# Nanobody substitutions against an antibiotic biosynthesis monooxygenase

The target is an antibiotic biosynthesis monooxygenase from the Cyanobacteriota/Melainabacteria group.

Target sequence: MSSSNGKPLCLIVKVKAVPGKELELKEVLTRMIEPTRQEPGCIAYQLYANEKSDTFFFYELWETAAHLDAHGKTEHYQRLVKERVGLVADGGENTRLEEVLV

Starting nanobody, numbered sequentially rather than by an antibody scheme: QVQLVESGGGSVQAGGSLRLSCAASGRTISDYDVAWFRQAPGKERENVAVIKILTGSTYYAESVKGRFTISRDNAKNTVYLQMNSLKPEDTAVYYCAANNNYFSNLDDPSEYDYWGQGTQVTVSS

This is the structural model for those sequences.
Amino acid sequence: MSSSNGKPLCLIVKVKAVPGKELELKEVLTRMIEPTRQEPGCIAYQLYANEKSDTFFFYELWETAAHLDAHGKTEHYQRLVKERVGLVADGGENTRLEEVLV
Amino acid sequence: QVQLVESGGGSVQAGGSLRLSCAASGRTISDYDVAWFRQAPGKERENVAVIKILTGSTYYAESVKGRFTISRDNAKNTVYLQMNSLKPEDTAVYYCAANNNYFSNLDDPSEYDYWGQGTQVTVSS
């Protein structure tokens, strides 16, 4: 796959809050940051919000596909799976990115 | 929303092979985790194979490891299940399913929002 040559995996994860649940979703998502940054192979893990603060984006950079797969099995990831119930209106888009080189 | 159509089912003798296709329309299949499930008469639907979109990693049920291969052809907007060394126990309706939810348990059929109609596979002795 794309990381077979040692190139990191880059992705954007977009998460839209249920109206009225924006602050609660932000808090749930924020708790992911520190534990994820401690994982093997996590090169970058950053959370952003749009101007209205109703849609959130993770920017993620992982050393290998195996590291990203392991991320999905962590206790903090599994806690997010539970806690996001009722908070996410559109868990919608996970986009793999390739760096545009000049 | 993505629409999924399975094809390639049929009857084969034990030891034979089939390739199932899951053609997507309405959206690009590369935006989804895609799974094959199967359901034999009187049994619950069970996960057979998954291809994770973001990593390309694959998962297989223990009963099919080494015999089945899931793959993806993005140019044809299609996911395949290559089934080799078929056994009568593989007889079932096979379903393609897709999910684009960041927070999903991929072997649980309730996590998949989009399903094909199913295709029958019958393996005779």
């Amino acid at each position: 796959m794309s990381s077979s040559n040692g190139k990191p995996l880059c992705l954007i994860v977009k998460v839209k809050a249920v109206p009225g649940k924006e602050l609660e979703l932000k808090e749930v998502l924020t708790r992911m940051i520190e534990p994820t940054r401690q994982e093997p192979g996590c090169i970058a893990y950053q959370l952003y919000a749009n101007e209205k603060s109703d849609t959130f984006f993770f920017y993620e950079l992982w050393e290998t596909a195996a590291h990203l797969d392991a991320h999905g099995k962590t206790e903090h990831y599994q806690r997010l799976v539970k806690e996001r119930v009722g908070l996410v209106a559109d868990g919608g888009e996970n986009t793999r990115l390739e760096e545009v080189l000049v | 929303q993505v629409q999924l159509v399975e094809s390639g089912g049929g009857s084969v003798q034990a030891g034979g092979s089939l390739r199932l296709s899951c053609a997507a329309s309405g959206r690009t299949i590369s935006d989804y985790d895609v799974a094959w499930f199967r359901q034999a008469p009187g049994k619950e639907r069970e996960n057979v194979a998954v291809i994770k979109i973001l990593t390309g990693s694959t998962y297989y049920a223990e009963s099919v490891k080494g015999r089945f291969t899931i793959s993806r052809d993005n140019a044809k907007n299609t996911v395949y299940l290559q089934m080799n060394s078929l056994k009568p126990e593989d007889t079932a309706v096979y379903y393609c399913a897709a999910n684009n939810n960041y927070f999903s348990n991929l072997d649980d059929p309730s996590e998949y929002d989009y399903w094909g109609q199913g295709t029958q596979v019958t393996v005779s002795s």

All structures and binding effects here are computed predictions, untested by experiment.

## Round 1: N100->L

What does N100->L do in the binder's CDR3 loop?

Prediction: It scores below the starting design. Neither version has a reliable placement on the target, so contacts cannot explain why.

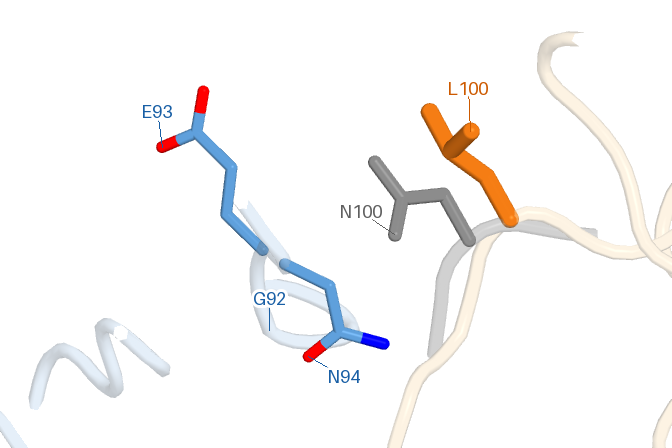
N100->L near target G92, E93 and N94, with the old side chain gray, the new one orange and target residues blue. Dashes in these pictures mark polar contacts in a single prediction; the text counts only contacts that most of the models share.

## Round 2: N100->H

How does N100->H fare at the same position?

Prediction: It is tolerated, without gain. The binding geometry stays uncertain, and the starting design remains the parent sequence, on which the next substitution is made.

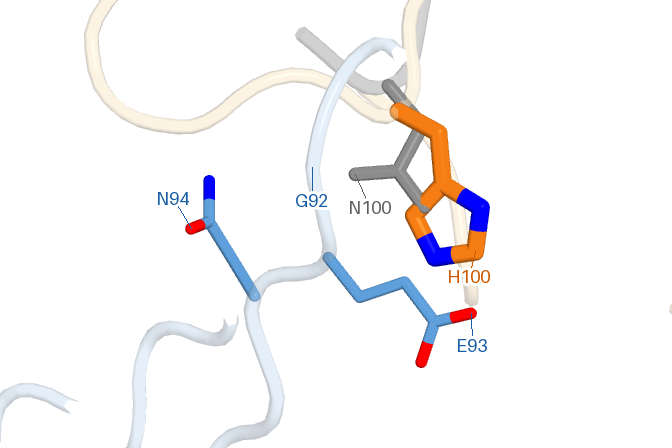
N100->H near target G92, E93 and N94.

## Round 3: Y102->S

What happens when Y102->S shrinks a CDR3 side chain?

Prediction: Predicted affinity rises, and S102 is kept. The binder now adopts a defined position, with S102 lying against target G92 and hydrogen bonding to N94 and the backbones of G91 and E93. Serine probably fits this stretch more easily than bulky tyrosine.

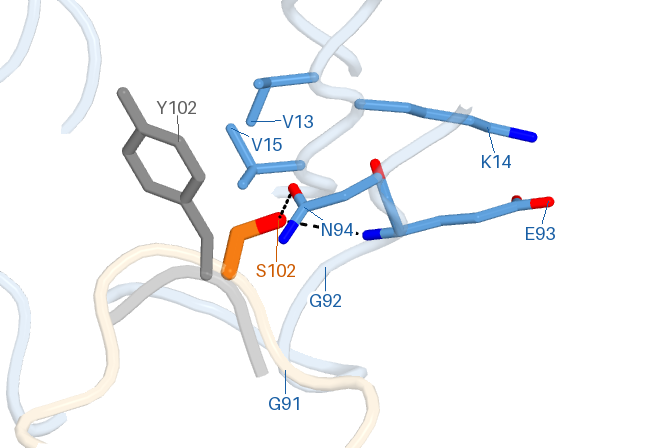
Y102->S near target G91, G92, E93 and N94.

## Round 4: S57->T and F103->K

What comes of pairing S57->T in CDR2 with F103->K in CDR3?

Prediction: The pair is predicted to destabilize the complex severely. In the parent sequence, S57 hydrogen bonds to target D69, while F103 nestles among target V13, V15, L29, F58, Y77 and L80. The variant cannot be placed reliably. Burying a charge in that hydrophobic pocket is a plausible cause, but the substitutions are not separated.

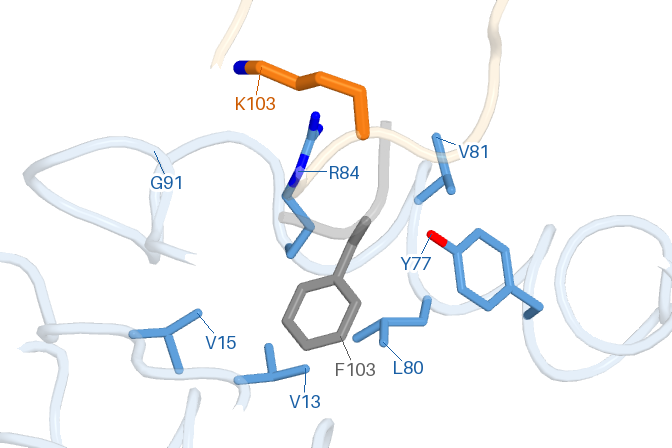
F103->K laid onto the earlier design's pose, near target V13, V15, Y77 and L80.

## Round 5: F103->L

How does F103->L, which stays hydrophobic, compare?

Prediction: It scores far below the parent sequence. With the ring gone from the pocket, the model again finds no convincing arrangement. Hydrophobicity alone seems insufficient, and phenylalanine's size and flat shape probably matter.

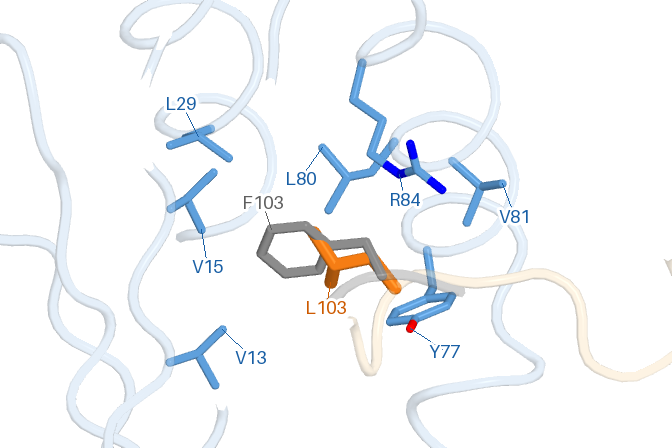
F103->L near target V13, V15, L29, Y77 and L80.

## Round 6: I53->Q

What follows when I53->Q puts an amide in CDR2?

Prediction: It is predicted to stabilize the complex and is carried forward. I53 has no lasting contact, whereas Q53 rests against target N94 and hydrogen bonds to its backbone. This link to a target strand apparently outweighs the loss of binder S102's bonds to target G91 and E93, and a like-charge approach between binder D113 and target D90.

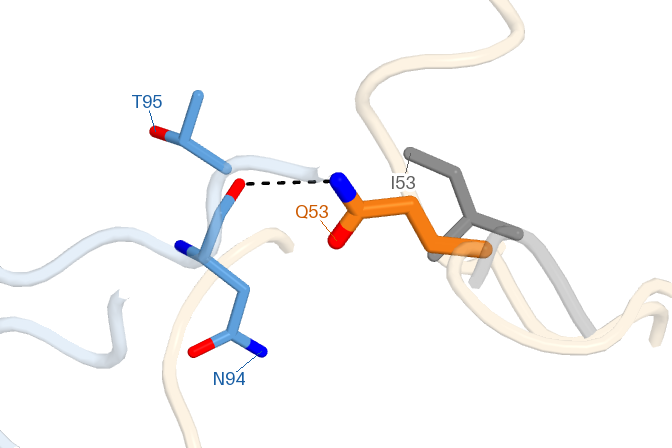
I53->Q near target N94 and T95.

## Round 7: Q53->F

What if Q53->F places a ring there?

Prediction: Predicted affinity falls. F53 still touches target N94, but its side chain cannot hydrogen bond to the backbone. Binder S102 recovers its lost bonds without rescuing the design, which suggests that glutamine's polar contact is valuable.

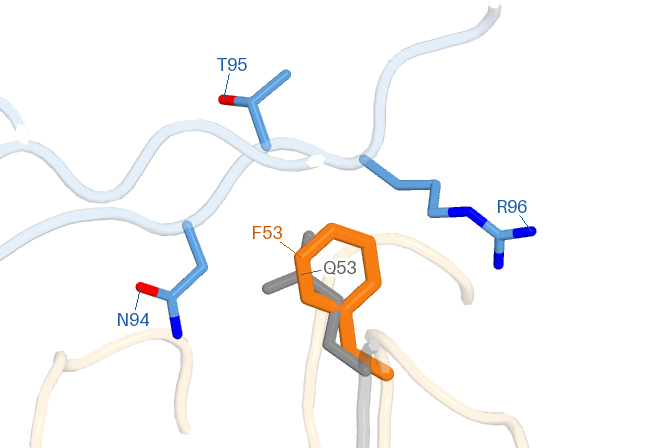
Q53->F near target N94, T95 and R96.

## Round 8: F103->Q

How does the target's pocket respond to F103->Q?

Prediction: The variant is a far poorer predicted binder. Q103 hydrogen bonds to target H71 and contacts Y77, but gives up the ring's packing with V13, F58 and L80. Polar bonds appear to be poor compensation for filling this pocket.

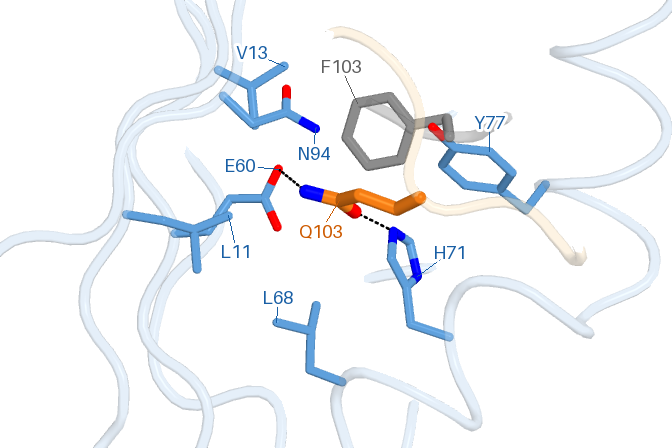
F103->Q, with the old binder laid onto the new pose, near target V13, H71 and Y77.

## Round 9: L54->I

Does moving a side-chain branch with L54->I matter in CDR2?

Prediction: The substitution is predicted to be advantageous and joins the parent sequence. I54 keeps leucine's contacts with target L68, N94 and R96 and adds L9 and L11, so its shape probably suits this nonpolar patch better. Binder F103 also reaches target V81.

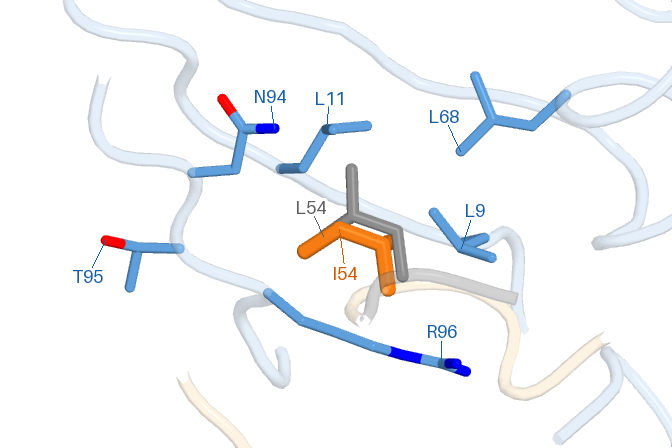
L54->I near target L9, L11, L68, N94 and R96.

## Round 10: N100->L and F103->Y

What do N100->L and F103->Y do together in CDR3?

Prediction: They score below the parent sequence. Binder position 100 only grazes target G92 and E93 either way. Y103 retains the pocket packing but loses a backbone hydrogen bond to target Y77. Its hydroxyl may be unwelcome, but N100->L was unfavorable earlier, so either could be responsible.

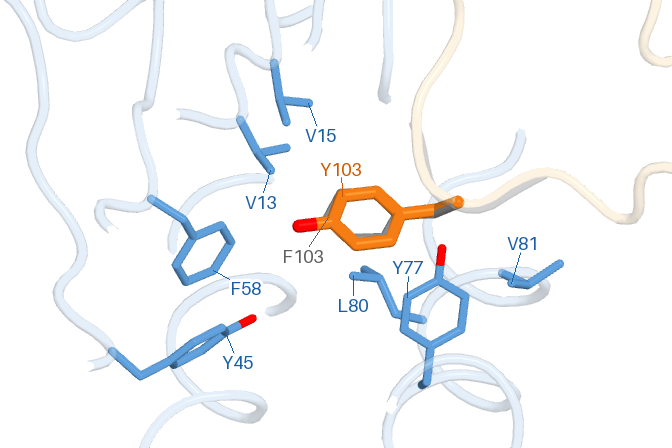
F103->Y near target V13, F58, Y77, L80 and V81.

## Round 11: D33->N

What is the effect of removing a CDR1 charge with D33->N?

Prediction: Predicted affinity falls sharply. Neither residue holds a target contact, yet CDR2 loses the K52 salt bridge to target D69, the Q53 bond to target N94 and the I54 contact with target L11. Despite some new CDR3 contacts, this suggests that D33 helps position the binding loops.

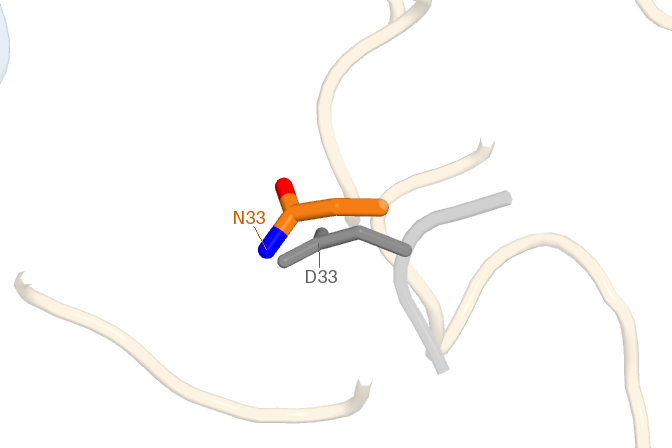
D33->N, with no target residue close enough to draw.

## Round 12: P109->E

And what of adding a CDR3 charge with P109->E?

Prediction: It scores about level with the parent sequence and is not kept. Neither residue engages the target steadily. Binder S102 regains its bonds to target G91 and E93, and binder F103 meets target R84, without net benefit.

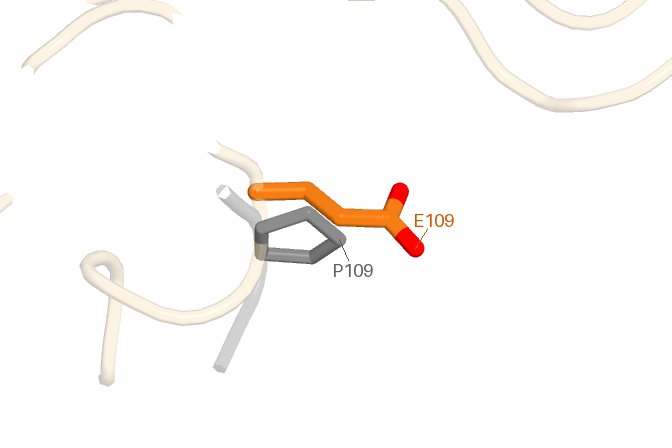
P109->E, with no target residue within drawing range.

## Round 13: I54->S

How does a small polar side chain, I54->S, perform in CDR2?

Prediction: It is predicted to be highly damaging. I54 lies against target L9, L11, L68, N94 and R96, while the serine variant has no dependable binding geometry. Serine is probably too small and polar to cover that patch.

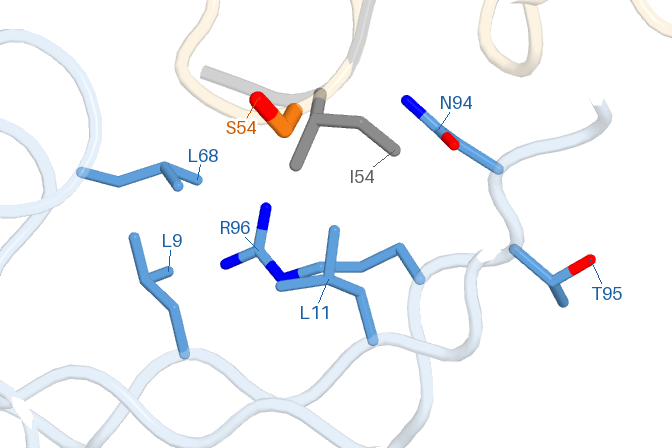
I54->S near target L9, L11, L68 and R96.

## Round 14: L106->P and P109->E

What happens when L106->P accompanies P109->E in CDR3?

Prediction: The pair gives a better predicted binder, and both are kept. Neither position contacts the target consistently, before or after. The contacts gained match those from P109->E alone, so they do not explain the improvement. That comparison points to P106, alone or with E109, perhaps through stiffening of the loop.

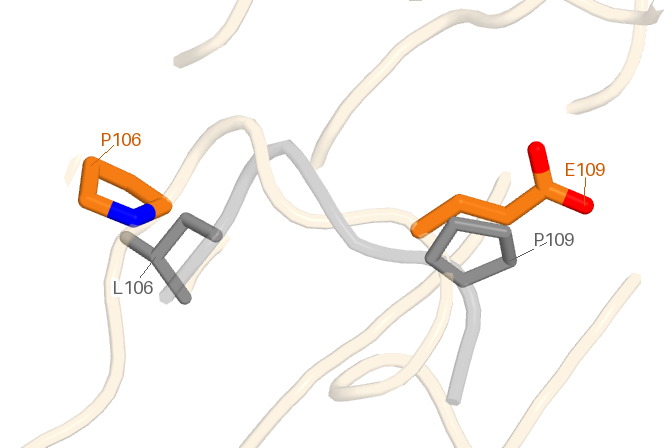
L106->P and P109->E, with no target residue near enough to show.

## Round 15: Y59->I and S104->V

How do Y59->I in CDR2 and S104->V in CDR3 fare together?

Prediction: They are predicted to be tolerated, and the parent sequence stays unchanged. Binder position 59 loses faint contacts with target D69 and K73, while 104 still only brushes target Y77, V81 and R84. Both seem peripheral, although binder F103 loses its packing with target Y77.

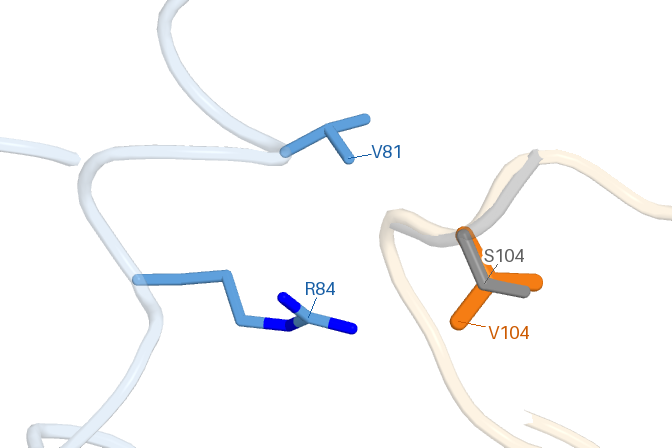
S104->V near target V81 and R84.

## Round 16: S102->L

What does a nonpolar side chain, S102->L, do in CDR3?

Prediction: Predicted affinity holds about steady, and S102 stays. Leucine trades serine's hydrogen bonds to target G91, E93 and N94 for packing against V13, V15, G92 and E93, plus a backbone bond to R84. The two sets of interactions appear comparable.

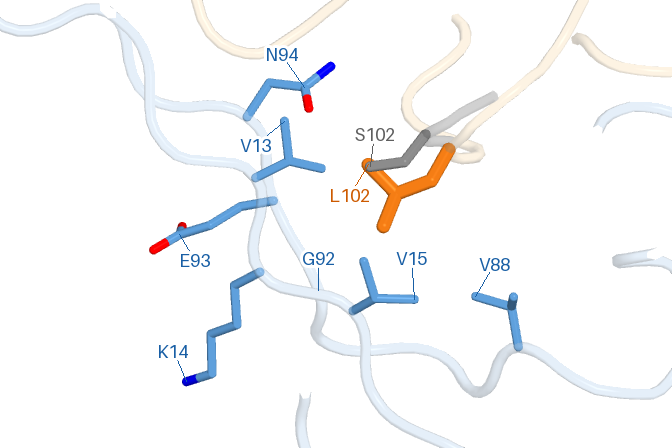
S102->L near target V13, V15, G92 and E93.

## Round 17: S102->Y

What if S102->Y restores the original residue in this newer setting?

Prediction: The reversal is predicted to destabilize the complex. Y102 leans on target V13 and N94 but makes none of serine's hydrogen bonds. Since leucine manages without those, tyrosine's bulk or shape is the likelier problem.

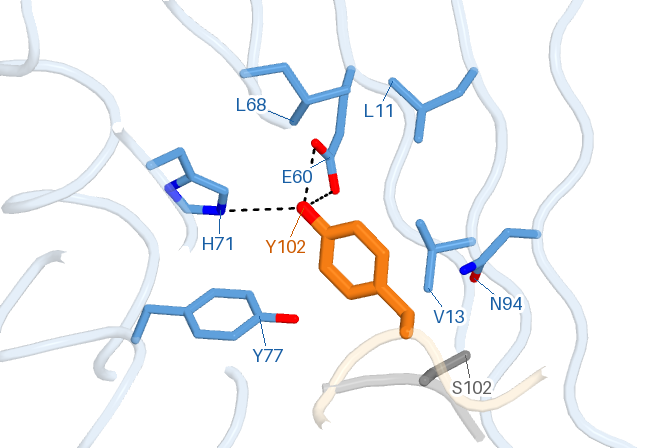
S102->Y near target L11, V13, Y77 and N94.

## Round 18: S104->Y

How does S104->Y affect the edge of the interface?

Prediction: It scores far below the parent sequence. Like serine, Y104 only skims target Y77, V81 and R84. However, binder S102 loses its bond to target E93, and binder F103 swaps packing against target R84 for a backbone bond. A large ring may disturb its neighbors, though these shifts hardly explain so large a drop.

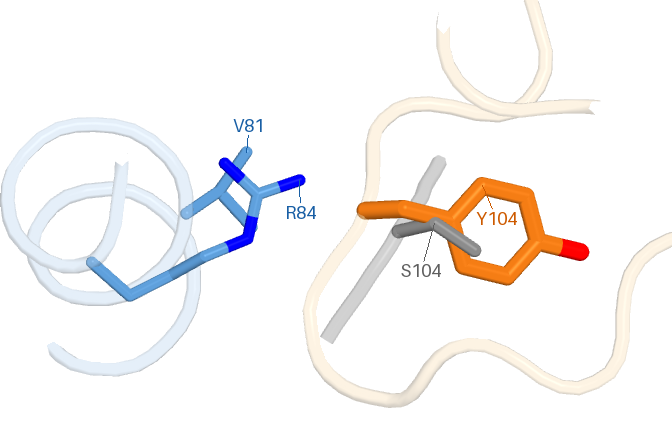
S104->Y near target V81 and R84.

## Round 19: T55->I

What results when T55->I replaces a CDR2 hydroxyl with hydrocarbon?

Prediction: Predicted affinity falls steeply. T55 sits against target A65, L68 and D69 and hydrogen bonds to D69, whereas I55 touches only target L9 and A65. Neighboring binder I54 also loses target L11 and its bond to R96. Threonine's compact, polar side chain probably helps seat the loop.

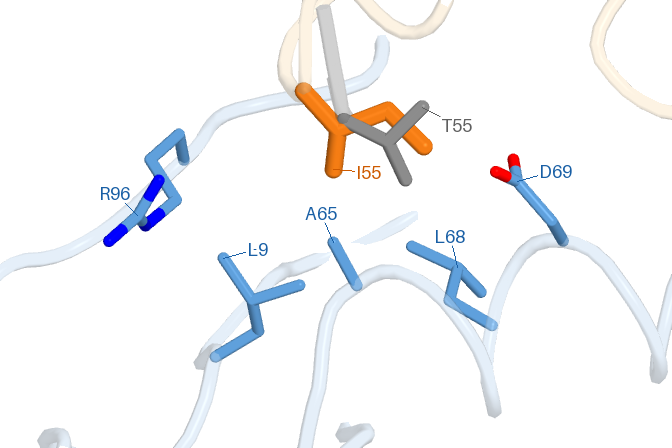
T55->I near target L9, A65, L68 and D69.

## The resulting design

The best design comes from round 14 and is a far better predicted binder than the start, with a confidently modeled interface. It carries I53->Q, L54->I, Y102->S, L106->P and P109->E.

Final sequence: QVQLVESGGGSVQAGGSLRLSCAASGRTISDYDVAWFRQAPGKERENVAVIKQITGSTYYAESVKGRFTISRDNAKNTVYLQMNSLKPEDTAVYYCAANNNSFSNPDDESEYDYWGQGTQVTVSS

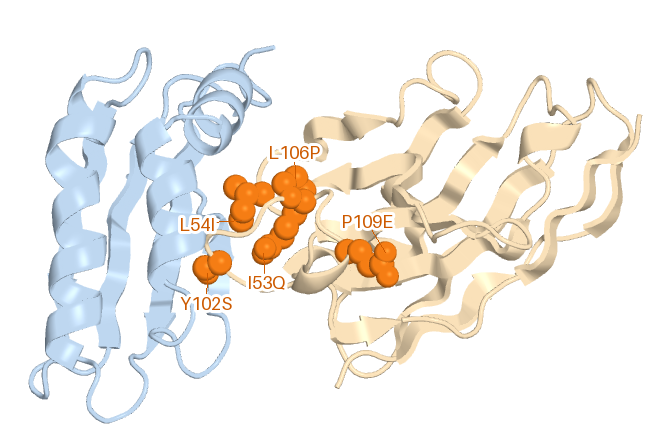
The final complex, with the target pale blue, the binder pale orange and side chains that differ from the start as orange spheres.

## What does this target want from a binder?

In CDR3, the predictions favor phenylalanine at 103, filling the pocket formed by target V13, V15, L29, F58, Y77 and L80. Beside it, position 102 can use either serine's hydrogen bonds or leucine's packing. Binder N105 and E111 add polar links to target Q78 and R84, respectively, though neither was varied.

In CDR2, they favor glutamine at 53 for the backbone of target N94, isoleucine at 54 for the patch around target L9 and L11, and threonine at 55, which joins binder K52 and S57 around target D69. Away from direct contact, they favor keeping binder D33 and pairing P106 with E109.

The predictions argue against leucine or glutamine at binder position 103, tyrosine at 102 or 104, phenylalanine at 53, serine at 54, isoleucine at 55 and asparagine at 33.